# Shaping a nanobody against a YdhG-like domain-containing protein

The nanobody covered a patch of strands and adjoining loops on a YdhG-like domain-containing protein, where an exposed tryptophan and tyrosine lay among charged and polar side chains. All structures and effects on binding described here were predicted by a model, and none was measured at the bench.

Target sequence: MPKATAHLDQSGAPAMIDQRIAELSGWRGETLAHIRKLILSADAAIVEEFKWNQPVWSLQGIICTGEAYKAAIKTTFPKGASLEDPAGLFNSSLEGNVRRAIDFREGEGFDETAFIGLIRAAIALNAAGKTK

Starting nanobody: EVQLVESGGGLVQAGGSLRLSCAASGFTISPYNMDWYRQAPGKQRVVVASIKYDGDTEYSNSVKGRFTISRDNAKNTVYLQMNSLKPEDTAVYYCAANVWTDDGDVYDYWGQGTQVTVSS

Predicted complex (target, then binder):
Amino acid sequence: MPKATAHLDQSGAPAMIDQRIAELSGWRGETLAHIRKLILSADAAIVEEFKWNQPVWSLQGIICTGEAYKAAIKTTFPKGASLEDPAGLFNSSLEGNVRRAIDFREGEGFDETAFIGLIRAAIALNAAGKTK
Amino acid sequence: EVQLVESGGGLVQAGGSLRLSCAASGFTISPYNMDWYRQAPGKQRVVVASIKYDGDTEYSNSVKGRFTISRDNAKNTVYLQMNSLKPEDTAVYYCAANVWTDDGDVYDYWGQGTQVTVSS
């Protein structure tokens, strides 16, 4: 049985992310939009995808995701355990072998420069895993 | 072999209820998010309900208040309780899982689907 794959519709992924942001409204939508802007600012080559019912940002592999929870916007870094995090941004999925995540909660600020640095570190890690 | 097997579909009158089950084998669902999708004839497959590993849920506007997703990690099973069914809910319903590997890859697993038909 063929698996239905969203990859056939990935050319529309930015619009799907726009729609998700609009559907969330309020602080979750605003937060997701803000995080998206910071992520994209890290490297012009970053590709937006919409997989697993959520935004995904990739460059030579997955950088991170943007999942909405009732009380947080969560970005999951699939290889986050291998990233240096001197600002202590990771605050979720700390028990994972390789994954780490940042839960962004209403009214909480964060170090945006450090976040962009983390995105760039994830890109460098993907590149070090060998370009194909 | 990883499998998701849906059951509980069938023919029901409008206003009725059905409970769908999704039994997983070949992996343990407890650390993963699980979704129910549906595909009506001639339409794209769309998500109707999601349940996170921590129990947090989301629903499409078309089913909010009528459908309830739940998980029983001990039975490795996800459920969709569908109440106040409408003819517009007629579709094949699919269970889906996103399984993260230790090397950072994600695999999508889908069941074969179960038909739900709501007669007016």

Residues are numbered sequentially along each chain, not by an antibody scheme. In the starting complex, binder N33 in CDR1 and K52 in CDR2 met target E67, while binder K52 and D56 lay against target Y69. In CDR3, N98, V106 and D108 gathered around target W52, and binder W100 rested on target T65, P78 and R99. Each step modified the best design so far, called the parent sequence.

## Step 1: K52->R

Replacing K52 in CDR2 with arginine was predicted to impair binding. The lysine had formed a salt bridge with target E67 and lain against both E67 and Y69. Arginine kept the positive charge, but the variant could not be placed reliably on the target, so no new contacts explained the loss.

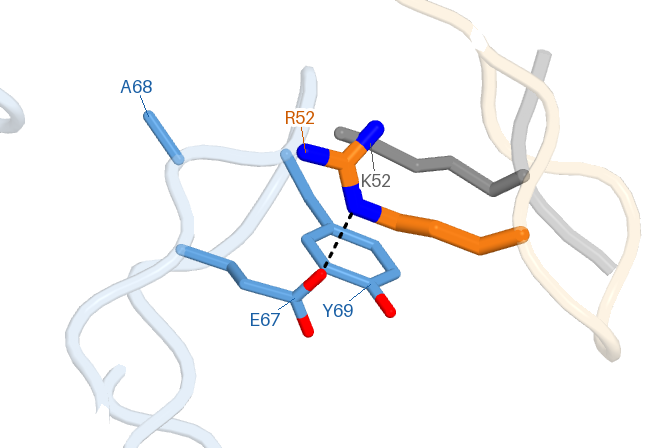
Binder K52->R beside target E67, A68 and Y69, with the old side chain in gray, the new one in orange and target residues in blue. In every panel, a dashed line is a polar contact in that particular model; the discussion ignores those that don't recur across predictions.

## Step 2: N33->Y/D56->F/W100->D

Predicted affinity decreased with N33->Y/D56->F/W100->D, one substitution in each CDR. Binder N33 had hydrogen-bonded to target E67, and binder D56 to the backbone of target K70. The variant had no dependable binding mode. Exchanging these polar groups for rings, or the broad tryptophan for a small acid, could each have contributed.

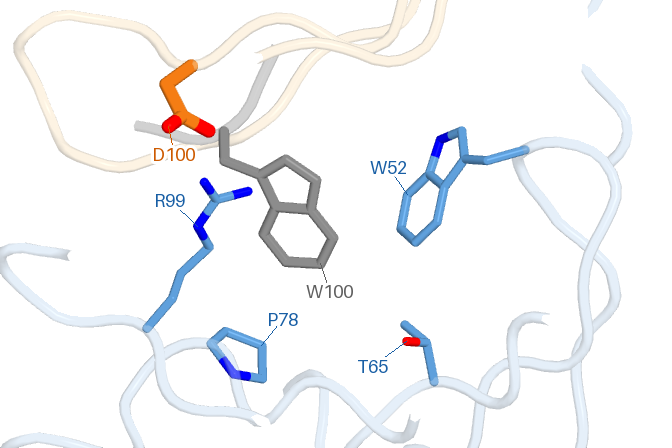
Binder W100->D, with the variant laid onto the parent's pose, near target W52, T65, P78 and R99.

## Step 3: N33->I/K52->F/D102->T

The combination N33->I/K52->F/D102->T was expected to reduce affinity. Both polar partners of target E67 became hydrophobic, while D102 in CDR3 had only grazed target N97 and V98. Leaving the glutamate without partners was a plausible cause, although the modelled complex was too uncertain to confirm it.

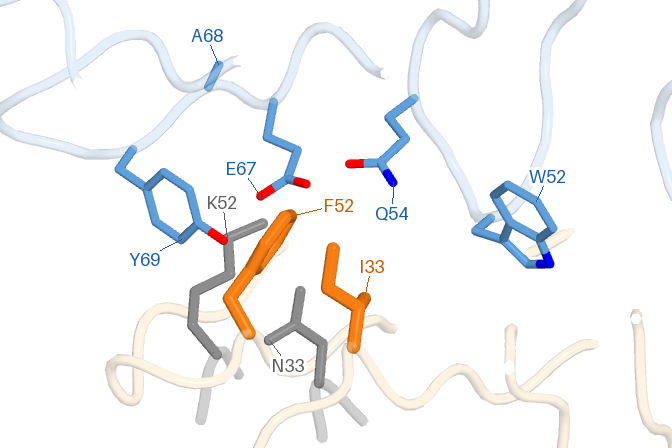
Binder K52->F and N33->I with target W52, Q54, E67, A68 and Y69.

## Step 4: T57->N/D103->Y/Y109->V

With T57->N/D103->Y/Y109->V, predicted binding was essentially unchanged. In CDR2, N57 hydrogen-bonded to target K70, which threonine had only brushed. In CDR3, position 103 stayed at the margin near target K79, and position 109 had no lasting contact either way. The nanobody shifted, bringing its W100 onto target T76 but breaking the salt bridge from its E58 to target R28. Gains and losses may have cancelled, and the substitutions were not kept.

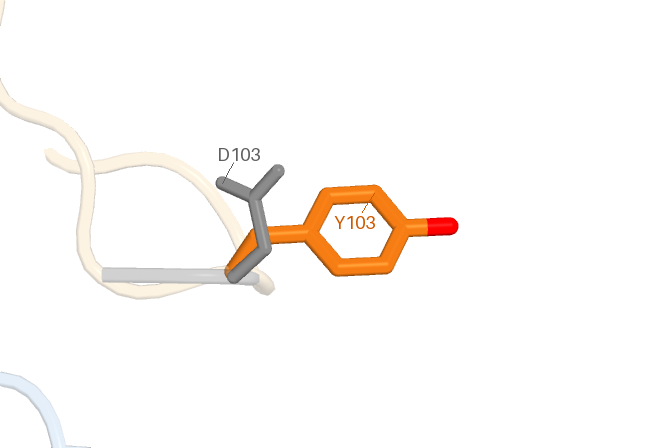
Binder D103->Y, with no target residue near enough to be drawn.

## Step 5: W100->F

Predicted binding was reduced by W100->F in CDR3. Tryptophan had spanned target T65, P78 and R99, and the phenylalanine variant found no convincing placement. With the rest of this parent sequence unaltered, the smaller ring may have covered that surface less well.

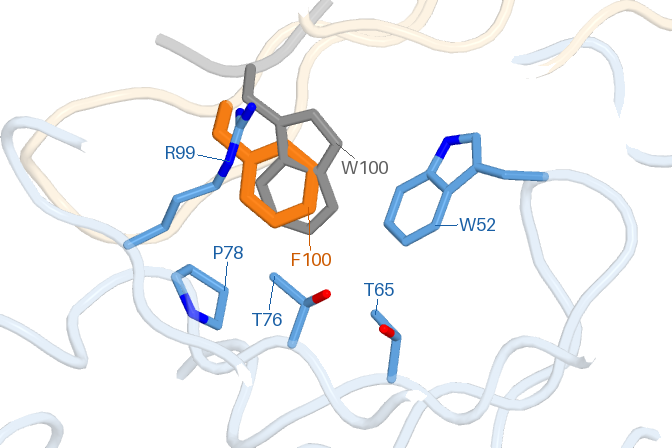
Binder W100->F among target W52, T65, T76, P78 and R99.

## Step 6: N98->L

The CDR3 substitution N98->L left predicted affinity about the same. Leucine lay against target W52 as asparagine had, suggesting that extra hydrophobicity alone offered little here. Elsewhere, binder W100 reached target T76, and binder E58 lost its salt bridge to target R28. The starting design remained the parent sequence.

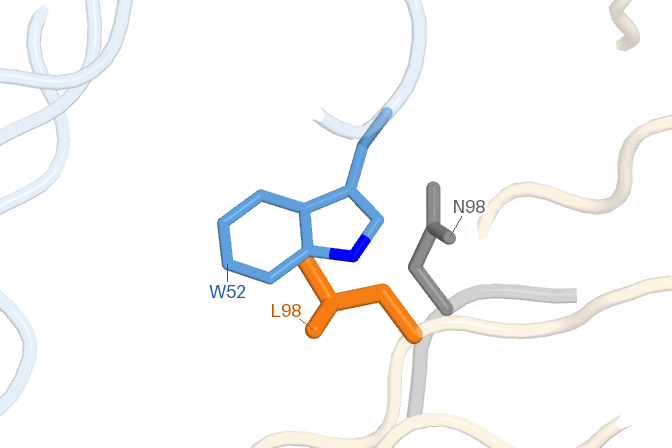
Binder N98->L next to target W52.

## Step 7: D54->N

In CDR2, D54->N was predicted to improve binding. Aspartate had scarcely reached target Y69, whereas asparagine settled against it, and binder Y109 also picked up target M1. The two side chains are nearly the same size, so the likely advantage was that a neutral amide sheds water more easily than a carboxylate to lie beside a ring. N54 was carried forward.

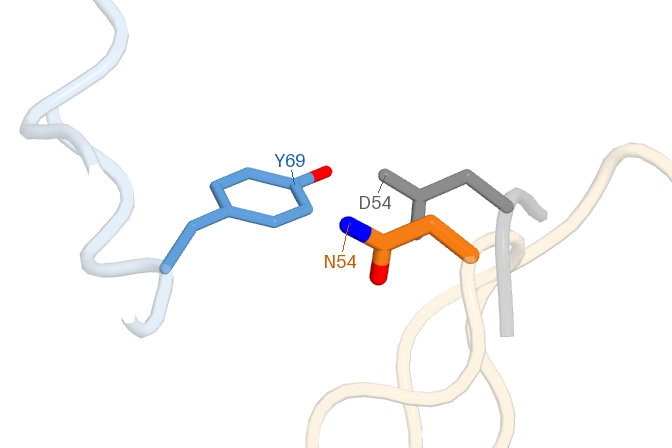
Binder D54->N next to target Y69.

## Step 8: K52->R

On the new parent sequence, K52->R decreased predicted affinity. Arginine preserved the salt bridge to target E67 and the contact with Y69, and it added packing against E67 and a hydrogen bond to the backbone of target A68. Binder Y109 lost touch with target M1, but the local contacts did not account for the result.

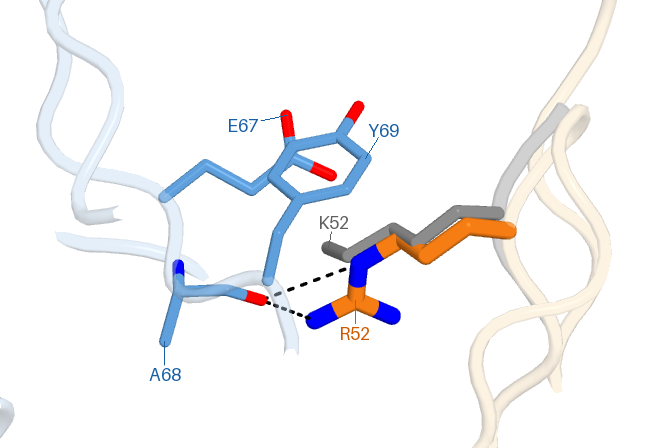
Binder K52->R with target E67, A68 and Y69.

## Step 9: K52->Y

The substitution K52->Y was expected to reduce affinity. Tyrosine still lay against target Y69, but the salt bridge to target E67 disappeared, as did the hydrogen bond to it from binder N33. Aromatic contact apparently could not compensate for taking both partners from the glutamate.

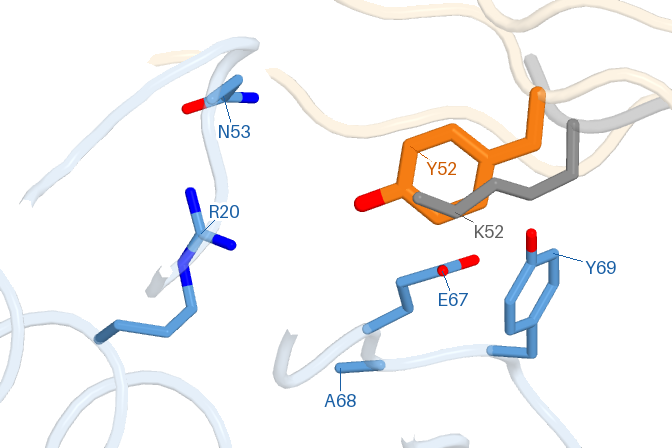
Binder K52->Y with target R20, N53, E67, A68 and Y69.

## Step 10: N98->Y/W100->F/D108->E

Predicted affinity increased greatly with N98->Y/W100->F/D108->E, all in CDR3. Binder Y98 kept the contact with target W52, extended to E67, and hydrogen-bonded to both Q54 and E67. Tyrosine suits such a site, offering a ring to the tryptophan and a hydroxyl to the polar groups beyond. Binder F100 retained target T65 and T76 but exchanged P78 and R99 for W52. Binder E108 lay against target W52 without the hydrogen bond that aspartate had made.

The nanobody also shifted. Its D35 now touched and hydrogen-bonded to target N53, its T101 backbone bonded to target R99, and its Y109 left target M1. Since W100->F alone had been unfavorable, its effect probably depended on its surroundings, and no single substitution could be credited. All three entered the parent sequence.

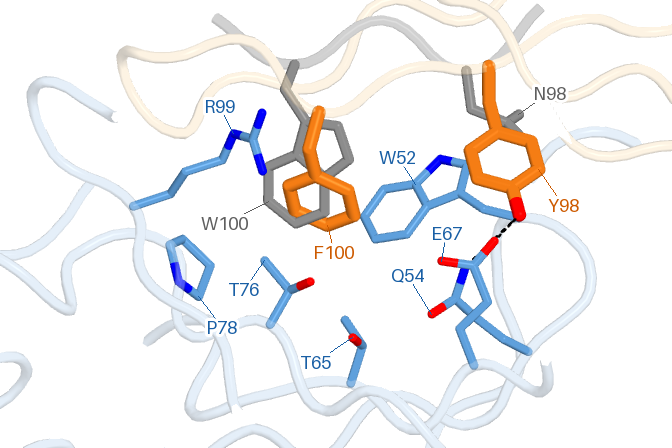
Binder W100->F and N98->Y among target W52, Q54, T65, E67, T76, P78 and R99.

## Step 11: T101->L/Y107->T/E108->D

Together, T101->L/Y107->T/E108->D in CDR3 were predicted to impair binding. Binder L101 kept the backbone bond to target R99, position 107 still had no persistent contact, and D108 recovered its hydrogen bond to target W52. Binder Y37 gained a bond to the backbone of target N53, and binder F100 reached target R99. However, binder D103 lost its hydrogen bond to target N97, and framework W110 left target A6. This mixed exchange pointed to no clear cause.

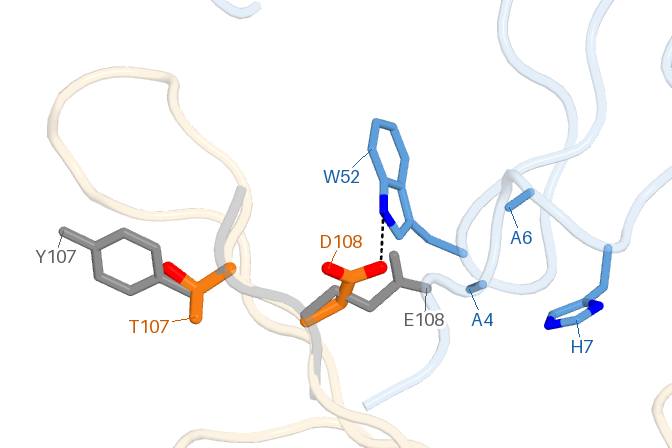
Binder E108->D and Y107->T with target A4, A6, H7 and W52.

## Step 12: N33->F/T57->R/D102->Y

Predicted binding was sharply reduced by N33->F/T57->R/D102->Y. Binder F33 touched target Y69 instead of bonding to E67, and binder position 57 lost its backbone bond to target K70. Binder D102 had lain against target G96, paired backbones with N97 and V98, and formed a salt bridge with R99; tyrosine kept only the V98 bond.

Binder D35 also let go of target N53, and binder K52 packed less closely with target E67. New bonds from binder S50 and K52, to target N53 and A68 respectively, apparently did not offset so much lost polar pairing.

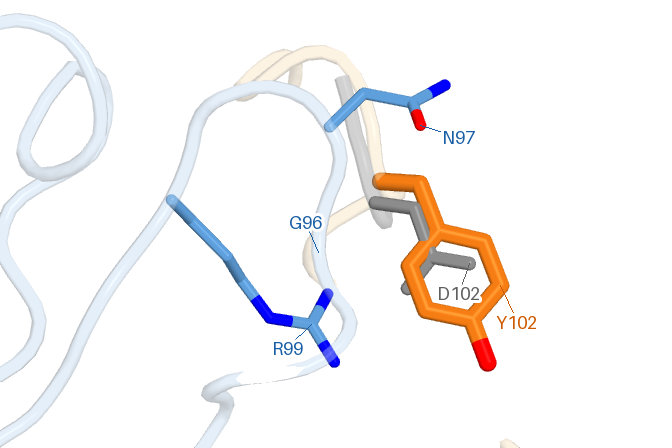
Binder D102->Y beside target G96, N97 and R99.

## Step 13: D35->L/T101->K/G104->Y

The set D35->L/T101->K/G104->Y lowered predicted affinity. In CDR1, L35 traded the hydrogen bond to target N53 for contact with target W52. In CDR3, K101 lost the backbone bond to target R99, while Y104 rested on target P78 and V98, which glycine had hardly reached.

Binder E58 gained a salt bridge to target R20, but binder F100 left target T76, and binder D102 swapped its backbone pairing with target N97 and V98 for other bonds to N97. The larger side chains may have disturbed the seating of CDR3.

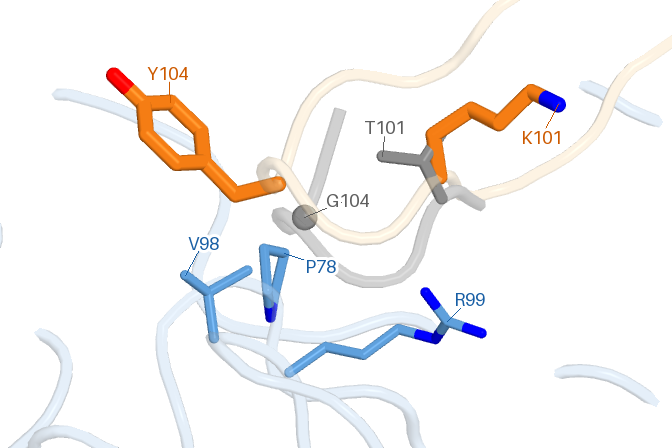
Binder G104->Y and T101->K with target P78, V98 and R99.

## Step 14: N54->G

On its own, N54->G was expected to reduce affinity substantially. Glycine gave up the contact with target Y69, and neighboring binder Y53 lost its hold on that ring too. The asparagine probably both supplied contact surface and helped keep CDR2 in shape, which a flexible glycine would do poorly.

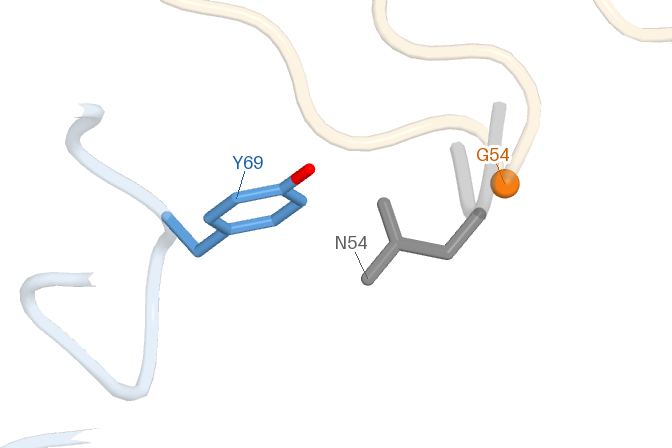
Binder N54->G next to target Y69.

## Step 15: K52->R

With the remodelled CDR3 in place, K52->R was predicted to impair binding. Arginine retained lysine's interactions with target E67 and Y69 and added a hydrogen bond to the backbone of target A68, so the contacts did not explain the decline. Across three parent sequences, the results suggested that lysine's compact charged tip fitted better than a broad guanidinium group.

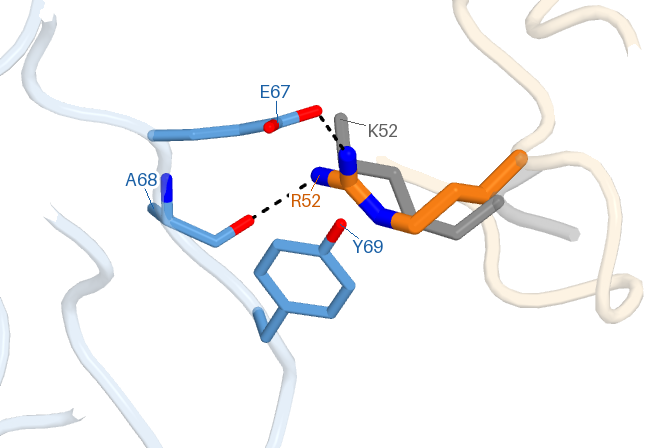
Binder K52->R alongside target E67, A68 and Y69.

## Step 16: K52->Y/Y98->L/E108->D

The combination K52->Y/Y98->L/E108->D was predicted to destabilize the complex severely. It removed the charge that paired with target E67 and the hydroxyl that bonded to target Q54 and E67, and it shortened a side chain lying against target W52. No trustworthy arrangement emerged. Dismantling the network around the target glutamate was a likely cause, though the substitutions could not be separated.

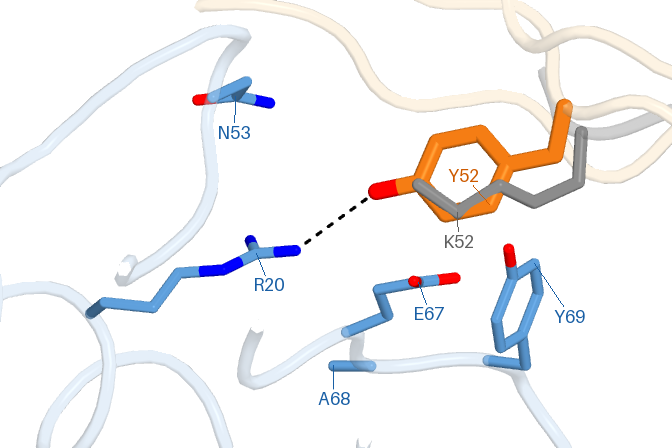
Binder K52->Y near target R20, N53, E67, A68 and Y69.

## Step 17: Y98->F/F100->L/G104->N

Predicted affinity decreased steeply with Y98->F/F100->L/G104->N. Binder F98 still touched target W52 but, lacking the hydroxyl, no longer bonded to Q54 or E67. Binder L100 left target W52, T65 and T76 for R99.

Binder N104 added hydrogen bonds to target R99 and the P78 backbone, and binder S50 bonded to target N53, but binder D102 lost its packing and backbone pairing along target G96 to V98. The new bonds seemed a poor exchange for the original CDR3 fit, although no one substitution could be blamed.

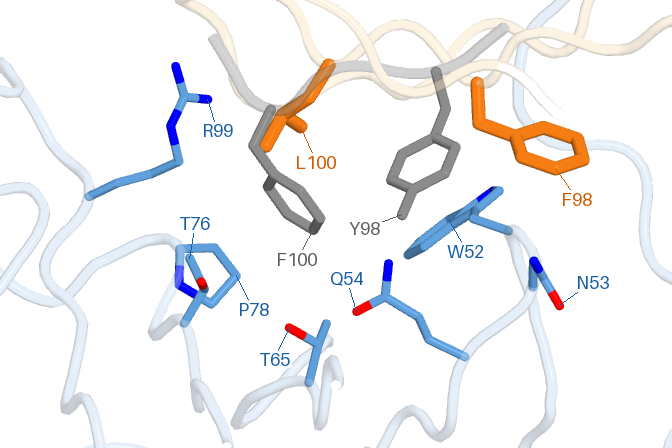
Binder F100->L and Y98->F among target W52, N53, Q54, T65, T76, P78 and R99.

## The final design and what the target favors

The best design was that of step 10, carrying D54->N/N98->Y/W100->F/D108->E. Its predicted binding was greatly improved over the start, and its interface was modelled with confidence.

Final nanobody: EVQLVESGGGLVQAGGSLRLSCAASGFTISPYNMDWYRQAPGKQRVVVASIKYNGDTEYSNSVKGRFTISRDNAKNTVYLQMNSLKPEDTAVYYCAAYVFTDDGDVYEYWGQGTQVTVSS

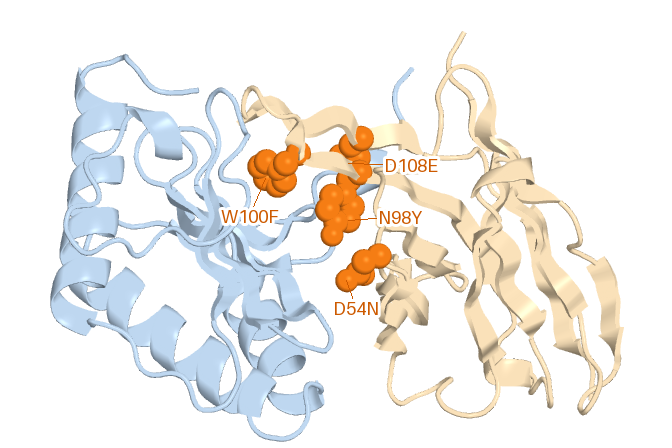
The whole final complex, with the target in pale blue, the binder in pale orange and the side chains that differ from the start as orange spheres.

The predictions favored surrounding target E67 with polar partners: an amide at binder position 33, lysine at 52 and tyrosine at 98, whose hydroxyl also reached target Q54. Beside target Y69, they preferred asparagine at binder position 54 to aspartate or glycine. Target W52 was best served by the binder's Y98 and F100 rings together with V106 and E108, although F100 was favorable only as part of a combination.

Around this core, the favored design used small polar or acidic side chains. Binder D35 met target N53, binder D56 to E58 engaged target K70, and binder T101 to D103 followed the target loop from G96 to R99, largely through backbone bonds.

The predictions argued against arginine or tyrosine at binder position 52 and glycine at 54. With less certainty, because the substitutions came in groups, they also disfavored hydrophobic residues at 33 and 35, loss of the hydroxyl at 98, and bulkier side chains at 101, 102 and 104. Extra contacts did not raise predicted affinity when they came at the expense of the target E67 network or the backbone pairing of CDR3.